# Substitutions at the interface of an antibody Fv with an Oikopleura dioica autophagy-related protein

## The starting design

The starting design is an antibody Fv set against an autophagy-related protein from Oikopleura dioica, with its heavy chain providing most of the interface. All structures and binding outcomes described here come from computation, and none is measured.

Target sequence: MSSTDELAKFNSLTKDERVMSSGRIRAKYPSKVPIVLHRSAGNTAVPELSRFRYLVPVDLRVSELITVIRRNIKDSEFDESKSLFLIINNSVMPSSSQTVAELDQLYKNEDGFLYMNYSGENTFGA

Starting design: VH: QVQLQESGPGLVKPSQTLSLSCTVSGGSVSDEWDEWSWIRQYPGKGLEWIGYIYFLGFTRYNPSLKSRITISQHTSENQFSLKLNSVTVADTAVYYCARVVEIGLGGRTLDIWGQGTMVTVSS VL: QSVLTQPPSASGSPGQSVTISCTGTSSDIGGYDYVSWYQHHPGKAPKLIISEVSKRPSGVPDRFSGSKSGNTASLTVSGLQAEDEAEYYCSSTTNNFIIVFGGGTKLTVL

Modelled complex:
């Protein structure tokens, strides 16, 4: 919905524009990481987040990210018994104990953003 | 240092549109990582969040007011504005603008506020 | 009206401690650590005094502290001083990334 429109406009930026954006905010808040987080393409088993771009503390753990994502997508059709997992670069499932700092060091994109997806299905690269 | 200043008419007649501006100084209204909010305070009552504008002009509005609100950015004047349609006496309030910053993952807090401007809706 | 519930008033004598409550639901306070507190003296801009439940912005005295248990957040003002007489508002963020406020508490220093 609103998140889909925002992501489309973000993706229309050039690489240089994204590098400038991430570089400015990393300089302003060195203890935080700019993240792009959205539902995996084609995954209709979970609701979408209504925002996609986040600025998160480096000491936040994957387990905490998943908890917050779950709370932000919770509705009457997505209960606590359903699976939710996080994917980086469409290929890597991080350990629940890893921090955003560790993920940023390992998986930061060339444009300076850390890209993540969430899914309610475990049928991909897991 | 960022500062915010509200401006607009203090008196508006019922059924008309309330229009307010907030001037940003010491920063840029078009900073893609800052978000800009309107809030109001009823006489003798608490605060009500109206909405905020953010990245590329996207907006979030209070659901109870959504049908009557427009928040816009005006980059050349370094301002953002509120229009509230079809006002009644119930819209009489002090209106504030504020800067929104993200806390945690997805939380919002209002770290810098204007001094507020009183708007009375009366015939 | 206000989404979060605060007592309309509180009072204390100089040097004492006063605690102001802010009650919501699992969709705002209980589910997240997004609680903020604002101090508002009439005729002035509101000031952020607590964010993220318990964090004080630079320049806010350490006699202001915040906490949360379940769906209730609390602001405690210790060592009460005359200038602490003001209105205090809590806020949080919902799962739709919108901001909700409490109804405010007028703190009187006796």
């Amino acid at each position: 919905m609103s998140s889909t429109d925002e992501l489309a406009k973000f993706n229309s930026l050039t690489k240089d524009e994204r590098v400038m954006s991430s570089g400015r905010i990393r300089a302003k808040y060195p203890s935080k990481v700019p993240i792009v987080l959205h539902r995996s393409a084609g995954n209709t088993a979970v609701p979408e987040l209504s925002r996609f771009r986040y600025l998160v503390p480096v000491d936040l753990r994957v387990s905490e990210l998943i908890t917050v994502i779950r709370r932000n997508i919770k509705d009457s059709e997505f209960d606590e018994s359903k699976s939710l997992f996080l994917i980086i670069n469409n290929s890597v499932m991080p350990s629940s104990s890893q921090t955003v700092a560790e993920l940023d060091q390992l998986y930061k994109n060339e444009d300076g953003f850390l890209y993540m997806n969430y899914s309610g299905e475990n049928t991909f690269g897991a | 240092q960022v500062q915010l200043q509200e401006s607009g008419p203090g008196l508006v007649k019922p059924s008309q549109t309330l229009s307010l501006s907030c001037t940003v100084s010491g920063g840029s209204v078009s900073d893609e990582w800052d978000e800009w909010s309107w809030i109001r305070q009823y006489p003798g009552k608490g605060l009500e969040w109206i909405g905020y504008i953010y990245f590329l002009g996207f907006t979030r509005y209070n659901p109870s007011l959504k049908s009557r609100i427009t928040i816009s950015q005006h980059t050349s004047e370094n301002q953002f504005s509120l229009k509230l349609n079809s006002v009644t006496v119930a819209d009489t309030a002090v209106y504030y603008c504020a800067r929104v910053v993200e806390i945690g993952l997805g939380g919002r807090t209002l770290d810098i506020w204007g001094q507020g401007t009183m708007v009375t809706v009366s015939s | 009206q206000s989404v979060l519930t605060q007592p309309p008033s509180a009072s204390g004598s100089p040097g004492q401690s006063v605690t102001i409550s802010c009650t919501g639901t699992s969709s705002d306070i209980g589910g997240y650590d997004y609680v903020s507190w604002y101090q508002h003296h009439p005729g002035k801009a509101p000031k952020l005094i607590i964010s993220e439940v318990s964090k004080r912005p630079s320049g806010v005295p350490d006699r202001f502290s915040g906490s949360k248990s379940g769906n209730t957040a609390s602001l405690t003002v210790s060592g009460l001083q005359a200038e602490d007489e003001a209105e205090y508002y809590c806020s949080s963020t919902t799962n739709n990334f919108i901001i909700v406020f409490g109804g405010g508490t007028k703190l009187t220093v006796l």

Numbering is sequential along each chain and follows no antibody scheme. Binder residues are labelled heavy-chain or light-chain; other residues belong to the target.

In CDR-H1, heavy-chain D31, E32, D34 and E35 form salt bridges with target R24, R53, K28 and R51, respectively, while heavy-chain W33 nestles among I25, P34, R53, L55 and F113. CDR-H2 lays aromatic side chains against the helix bearing E6, K9 and F10. CDR-H3 runs along the strand containing Y54, L55 and V56, and the light chain reaches R71 and N72. Each step modifies the current lead, initially this design, and is compared with it.

## The light-chain loops

Step 1 introduces light-chain T94I in CDR-L3, where the threonine only grazes target N72. The variant is predicted to bind more weakly and is set aside. The isoleucine finds no lasting contact. Light-chain N96 replaces light-chain N95 against N72, and heavy-chain R60 loses some of its hold on S50 and R51. Exchanging a hydroxyl for a larger nonpolar group may shift the loop and disturb its neighbors.

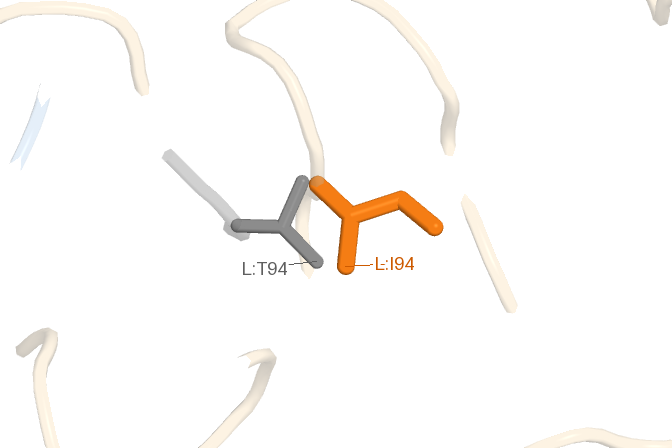
Light-chain T94I, with the old side chain in gray and the new in orange; target residues, blue in the close-ups, are too distant to appear here. The close-ups each come from a single predicted structure, whose polar contacts are dashed; the discussion ignores those that don't recur across predictions.

In step 2, light-chain I29V shortens a CDR-L1 residue that has no persistent contact with the target. Predicted binding is essentially unchanged, and the lead keeps isoleucine. Valine also stays clear of the target, so the missing methylene group probably matters little to the interface.

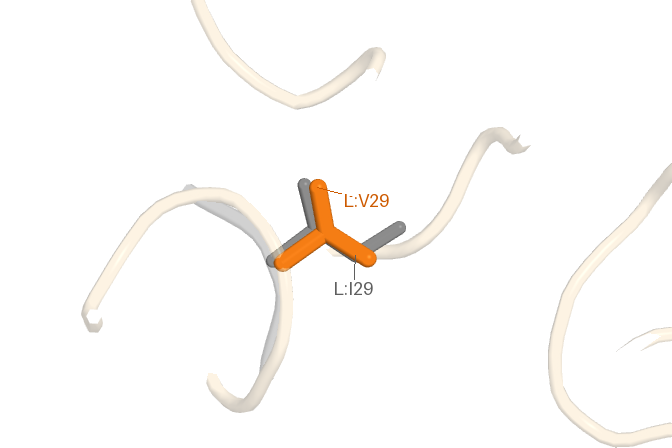
Light-chain I29V, with no target residue near enough to be drawn.

Step 3 makes light-chain Y32M, also in CDR-L1. The tyrosine hydrogen-bonds to the backbone of target R71 and rests against R71 and N72. The calculation favors the substitution, which enters the current lead. Methionine keeps the contact with R71 but gives up the hydrogen bond and N72. A flexible side chain might fit the aliphatic part of the arginine more comfortably, although the contacts alone do not explain the gain.

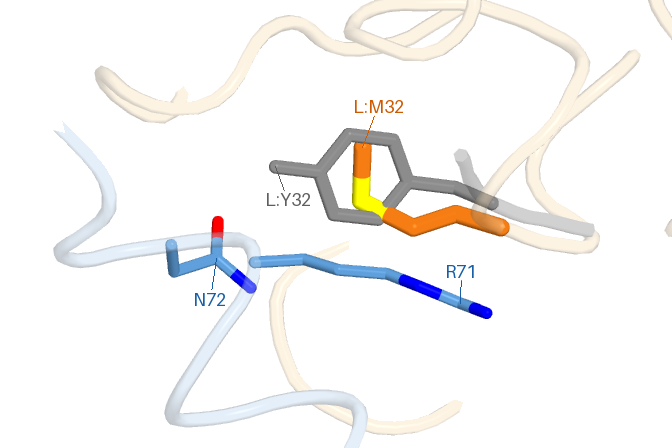
Light-chain Y32M beside target R71 and N72.

## The target's R51 region and adjoining strand

Heavy-chain R60S, in step 4, replaces a CDR-H2 arginine that forms a salt bridge with target E6, hydrogen-bonds to S50 and lies against the similarly charged R51. The calculation shows no clear preference, and arginine stays. Serine merely brushes R51, while heavy-chain Y54 gains a hydrogen bond to that residue. The new bond and relief from charge repulsion may offset the interactions that are lost.

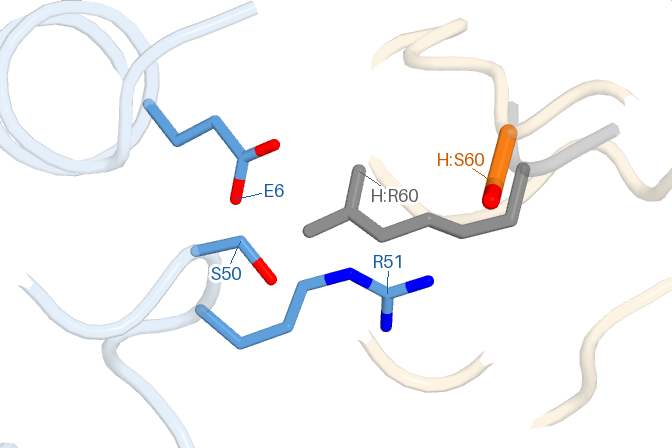
Heavy-chain R60S with target E6, S50 and R51.

Step 5 tests heavy-chain L105R in CDR-H3, where the leucine sits against target Y54, V56 and V68. This variant is strongly disfavored by the calculation and is dropped. It cannot be placed on the target with confidence, so no new contacts can be assigned. The likely difficulty is burying a long, charged side chain in a hydrophobic patch that suits leucine.

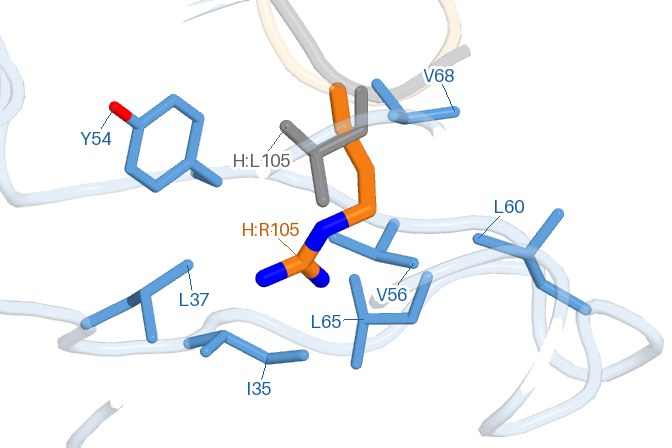
Heavy-chain L105R, overlaid on the earlier design's pose, among target residues including Y54, V56, L60, L65 and V68.

Step 6 combines heavy-chain D34E and heavy-chain E102V. The aspartate, in CDR-H1, pairs with target K28. The glutamate, in CDR-H3, lies along Y54 and L55, hydrogen-bonds to the L55 backbone and uses its own backbone to bond with K32. Together the substitutions are predicted to bind far more weakly, and neither is kept. No reliable pose emerges. The longer acid could misalign the K28 salt bridge, or the branched valine could disrupt bonding along the strand, but their effects cannot be separated.

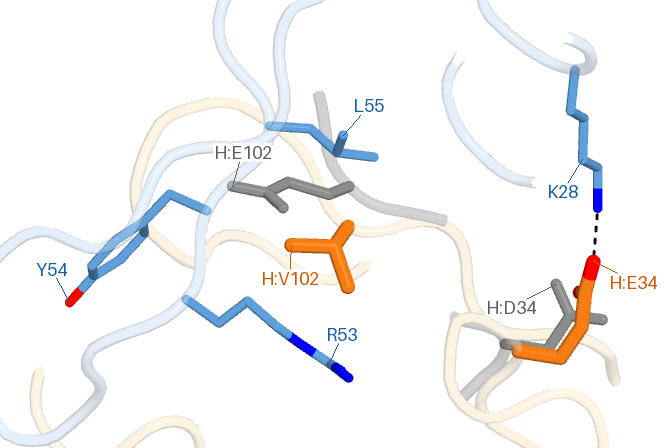
Heavy-chain D34E and E102V with target K28, R53, Y54 and L55.

Light-chain F97R follows in step 7, replacing a CDR-L3 ring that contacts target S50, R51, Y54 and N72. Predicted binding weakens sharply, so phenylalanine remains. The arginine hydrogen-bonds to S50 and N72 but no longer lies against R51 or Y54. Heavy-chain L105 picks up I69, while heavy-chain R60 and E102 lose contacts. The new hydrogen bonds apparently cannot replace aromatic packing, and another positive charge near R51 probably adds to the cost.

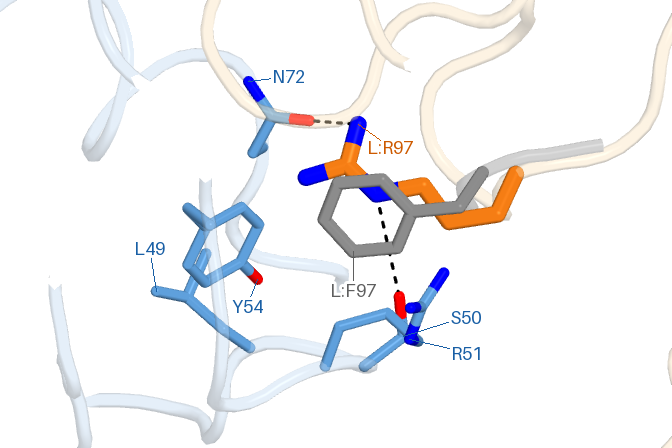
Light-chain F97R with target L49, S50, R51, Y54 and N72.

Step 8 applies heavy-chain E35L to the CDR-H1 glutamate that forms a salt bridge with target R51. The calculation disfavors it by a wide margin, and the lead is unaltered. Leucine makes no stable contact, and the hydrogen bond from heavy-chain Y52 to R51 also disappears. The glutamate seems both to balance the arginine's charge and to position it for the tyrosine. This may be especially important with heavy-chain R60 and R108 nearby.

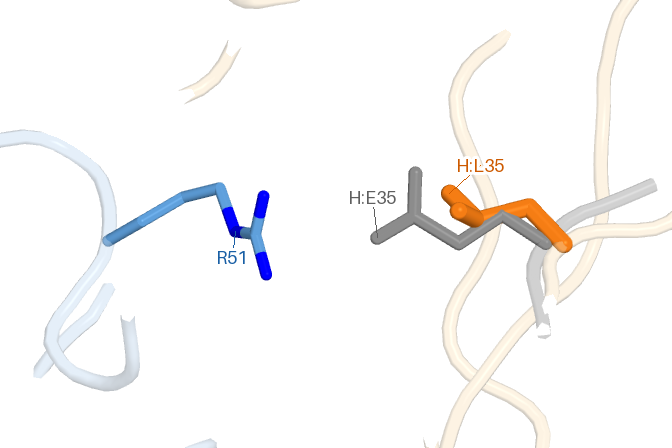
Heavy-chain E35L and target R51.

In step 9, heavy-chain E32D shortens another CDR-H1 acid. The glutamate touches and hydrogen-bonds to target S21, and engages R53 through a salt bridge and a backbone hydrogen bond. The variant is predicted to bind more tightly and becomes the current lead. Aspartate preserves those polar interactions and adds a salt bridge with R24. Elsewhere, heavy-chain R60 settles against S50, heavy-chain F55 leaves R53, and heavy-chain E102 loses its bond to K32. The shorter side chain may hold its charge more precisely in this basic region.

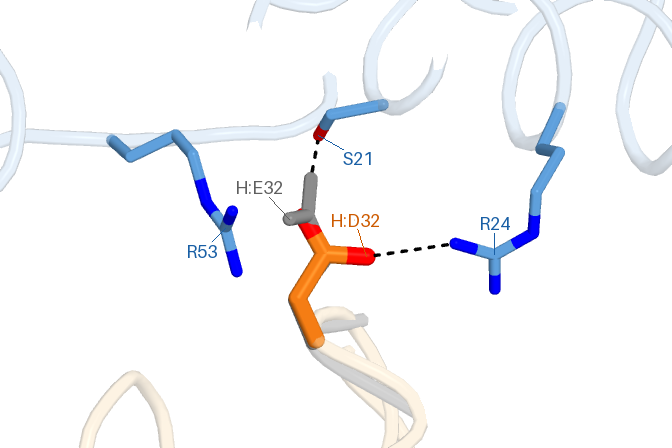
Heavy-chain E32D among target S21, R24 and R53.

## The target's N-terminal helix and K74 loop

Step 10 pairs heavy-chain L56K with light-chain N96D. The leucine, in CDR-H2, leans on target K9, and the asparagine, in CDR-L3, makes only glancing contact with S50. The pair is favored by the calculation, and both substitutions are carried forward. Lysine maintains the contact with K9, while aspartate forms a salt bridge with K74. Heavy-chain F55 gains K9 and heavy-chain L105 gains P57, although heavy-chain D32 loses its bridge to R24. The K74 pairing is a plausible source of the improvement, but neither substitution is tested alone.

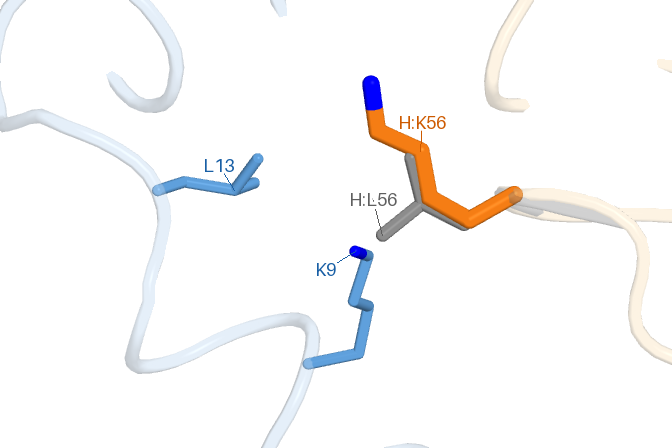
Heavy-chain L56K next to target K9 and L13.

Step 11 changes two CDR-H2 rings through heavy-chain F55V and F58D. The first phenylalanine fits against target K9, F10, L13 and F52, and the second covers D5, E6 and K9. The resulting design is predicted to bind much more weakly and is discarded. Valine has no sustained contact. Aspartate touches M1 and forms a salt bridge with K9, but also approaches the negative charge of E6. Heavy-chain D32 regains R24, and heavy-chain R60 loses a hydrogen bond to S50. Loss of aromatic coverage probably outweighs the new charge pairs, though the share due to each substitution is unknown.

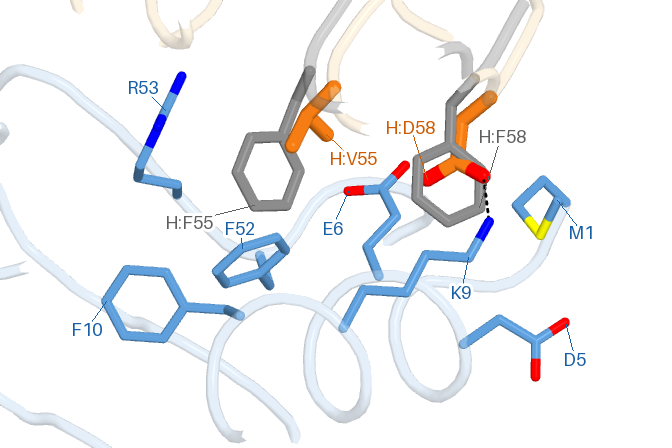
Heavy-chain F55V and F58D with target residues including D5, E6, K9, F10 and F52.

## Heavy-chain loops facing target K32, I25, R51 and M1

Heavy-chain I103Q, in step 12, alters a CDR-H3 residue whose backbone hydrogen-bonds to target K32. Predicted binding stays about level, and isoleucine is retained. Glutamine makes the same bond. Because that interaction uses the binder's main chain, side-chain identity probably has little influence on it.

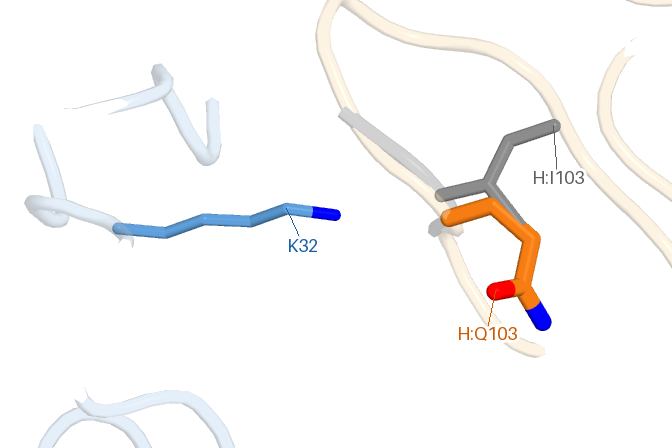
Heavy-chain I103Q beside target K32.

Step 13 introduces heavy-chain W33Q in CDR-H1. The tryptophan hydrogen-bonds to target S21 and fills the space bounded by I25, P34, R53, L55 and F113. The calculation rates the two designs about equally, and the lead keeps tryptophan. Glutamine contacts I25, Y29 and L55, and the neighboring acids rearrange: heavy-chain D31 moves from R24 to K28, while heavy-chain D32 trades its R53 salt bridge for one with R24. Heavy-chain F55 also loses F52. The rearrangement may compensate in part, but the contacts do not fully explain why so large a ring can be spared.

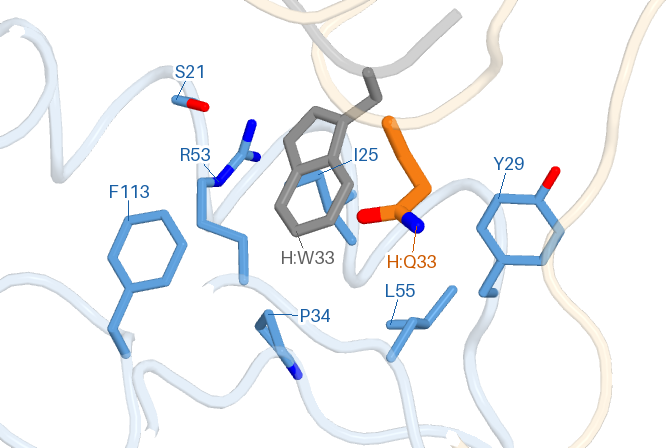
Heavy-chain W33Q among target S21, I25, Y29, P34, R53, L55 and F113.

With heavy-chain E35Y, step 14 returns to the glutamate paired with target R51. Weaker binding is predicted, and the substitution is not adopted. Tyrosine only skims R51 and R53, and heavy-chain Y52, Y54 and R60 all lose contacts with R51. As with leucine, an uncharged replacement removes both the salt bridge and the neighboring hydrogen bond, suggesting that the carboxylate organizes this site.

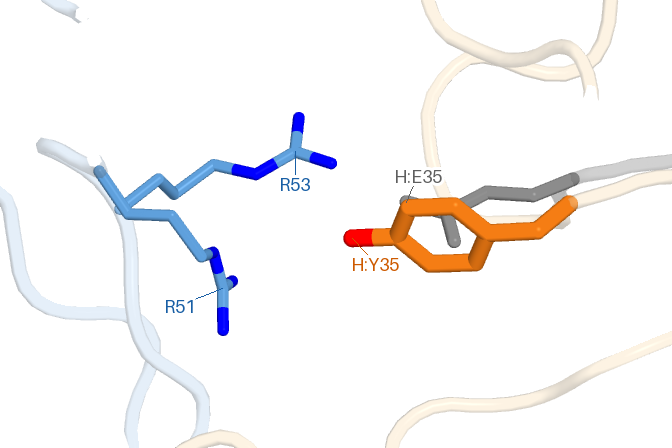
Heavy-chain E35Y with target R51 and R53.

Step 15 makes heavy-chain T59V in CDR-H2, where the threonine has only marginal contact with target M1. The calculation finds no appreciable difference, and threonine stays. Valine is similar in shape and makes no regular contact, consistent with a peripheral position whose hydroxyl contributes little.

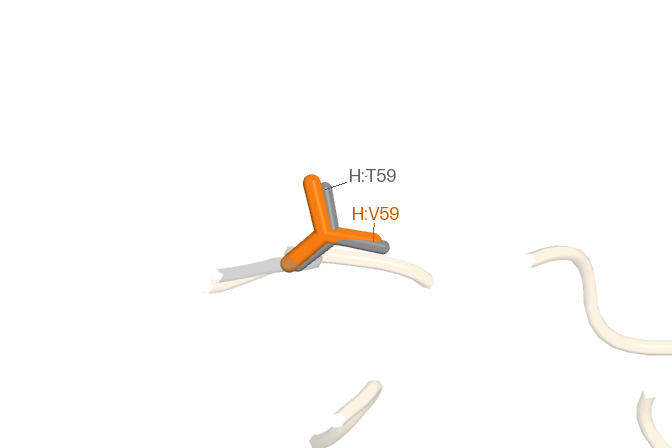
Heavy-chain T59V, with no target residue close enough to be shown.

## What the predictions favor against this target

The best design is the lead established in step 10, carrying heavy-chain E32D and L56K with light-chain Y32M and N96D. It is predicted to bind far more tightly than the starting design, and its interface is modelled with confidence.

Final design: VH: QVQLQESGPGLVKPSQTLSLSCTVSGGSVSDDWDEWSWIRQYPGKGLEWIGYIYFKGFTRYNPSLKSRITISQHTSENQFSLKLNSVTVADTAVYYCARVVEIGLGGRTLDIWGQGTMVTVSS VL: QSVLTQPPSASGSPGQSVTISCTGTSSDIGGMDYVSWYQHHPGKAPKLIISEVSKRPSGVPDRFSGSKSGNTASLTVSGLQAEDEAEYYCSSTTNDFIIVFGGGTKLTVL

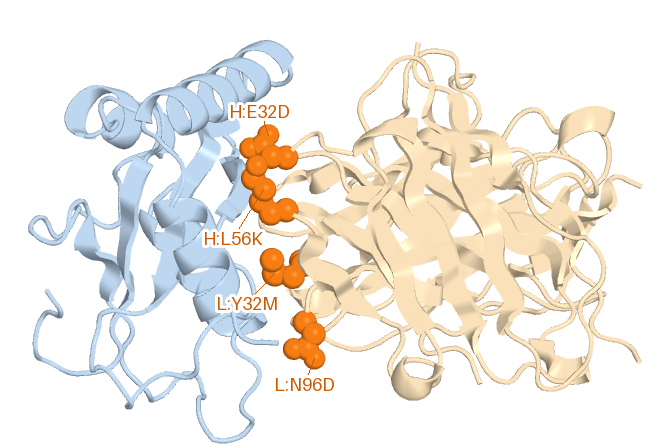
The whole final complex, with the target in pale blue, the binder in pale orange and side chains that differ from the start as orange spheres.

The predictions favor acidic side chains facing the target's basic residues. The clearest cases are glutamate at heavy-chain 35, paired with R51, and aspartate in preference to glutamate at heavy-chain 32, beside S21 and R53. Aspartate at light-chain 96, facing K74, is supported only together with lysine at heavy-chain 56. Heavy-chain D34 and E102 are best preserved, given the predicted cost of changing them jointly.

Nonpolar packing supplies the other main support: leucine at heavy-chain 105 near V56 and V68, phenylalanine at light-chain 97 against R51 and Y54, and the pair of phenylalanines at heavy-chain 55 and 58 along the N-terminal helix. Methionine is preferred to tyrosine at light-chain 32, against R71. Heavy-chain 33, 59, 60 and 103 and light-chain 29 each tolerate the one replacement tried, without predicted gain.

The calculations argue against arginine at heavy-chain 105 or light-chain 97, uncharged residues at heavy-chain 35, removal of both CDR-H2 phenylalanines, and isoleucine at light-chain 94. On this target, a new hydrogen bond or salt bridge appears to be poor compensation for a well-seated aromatic ring.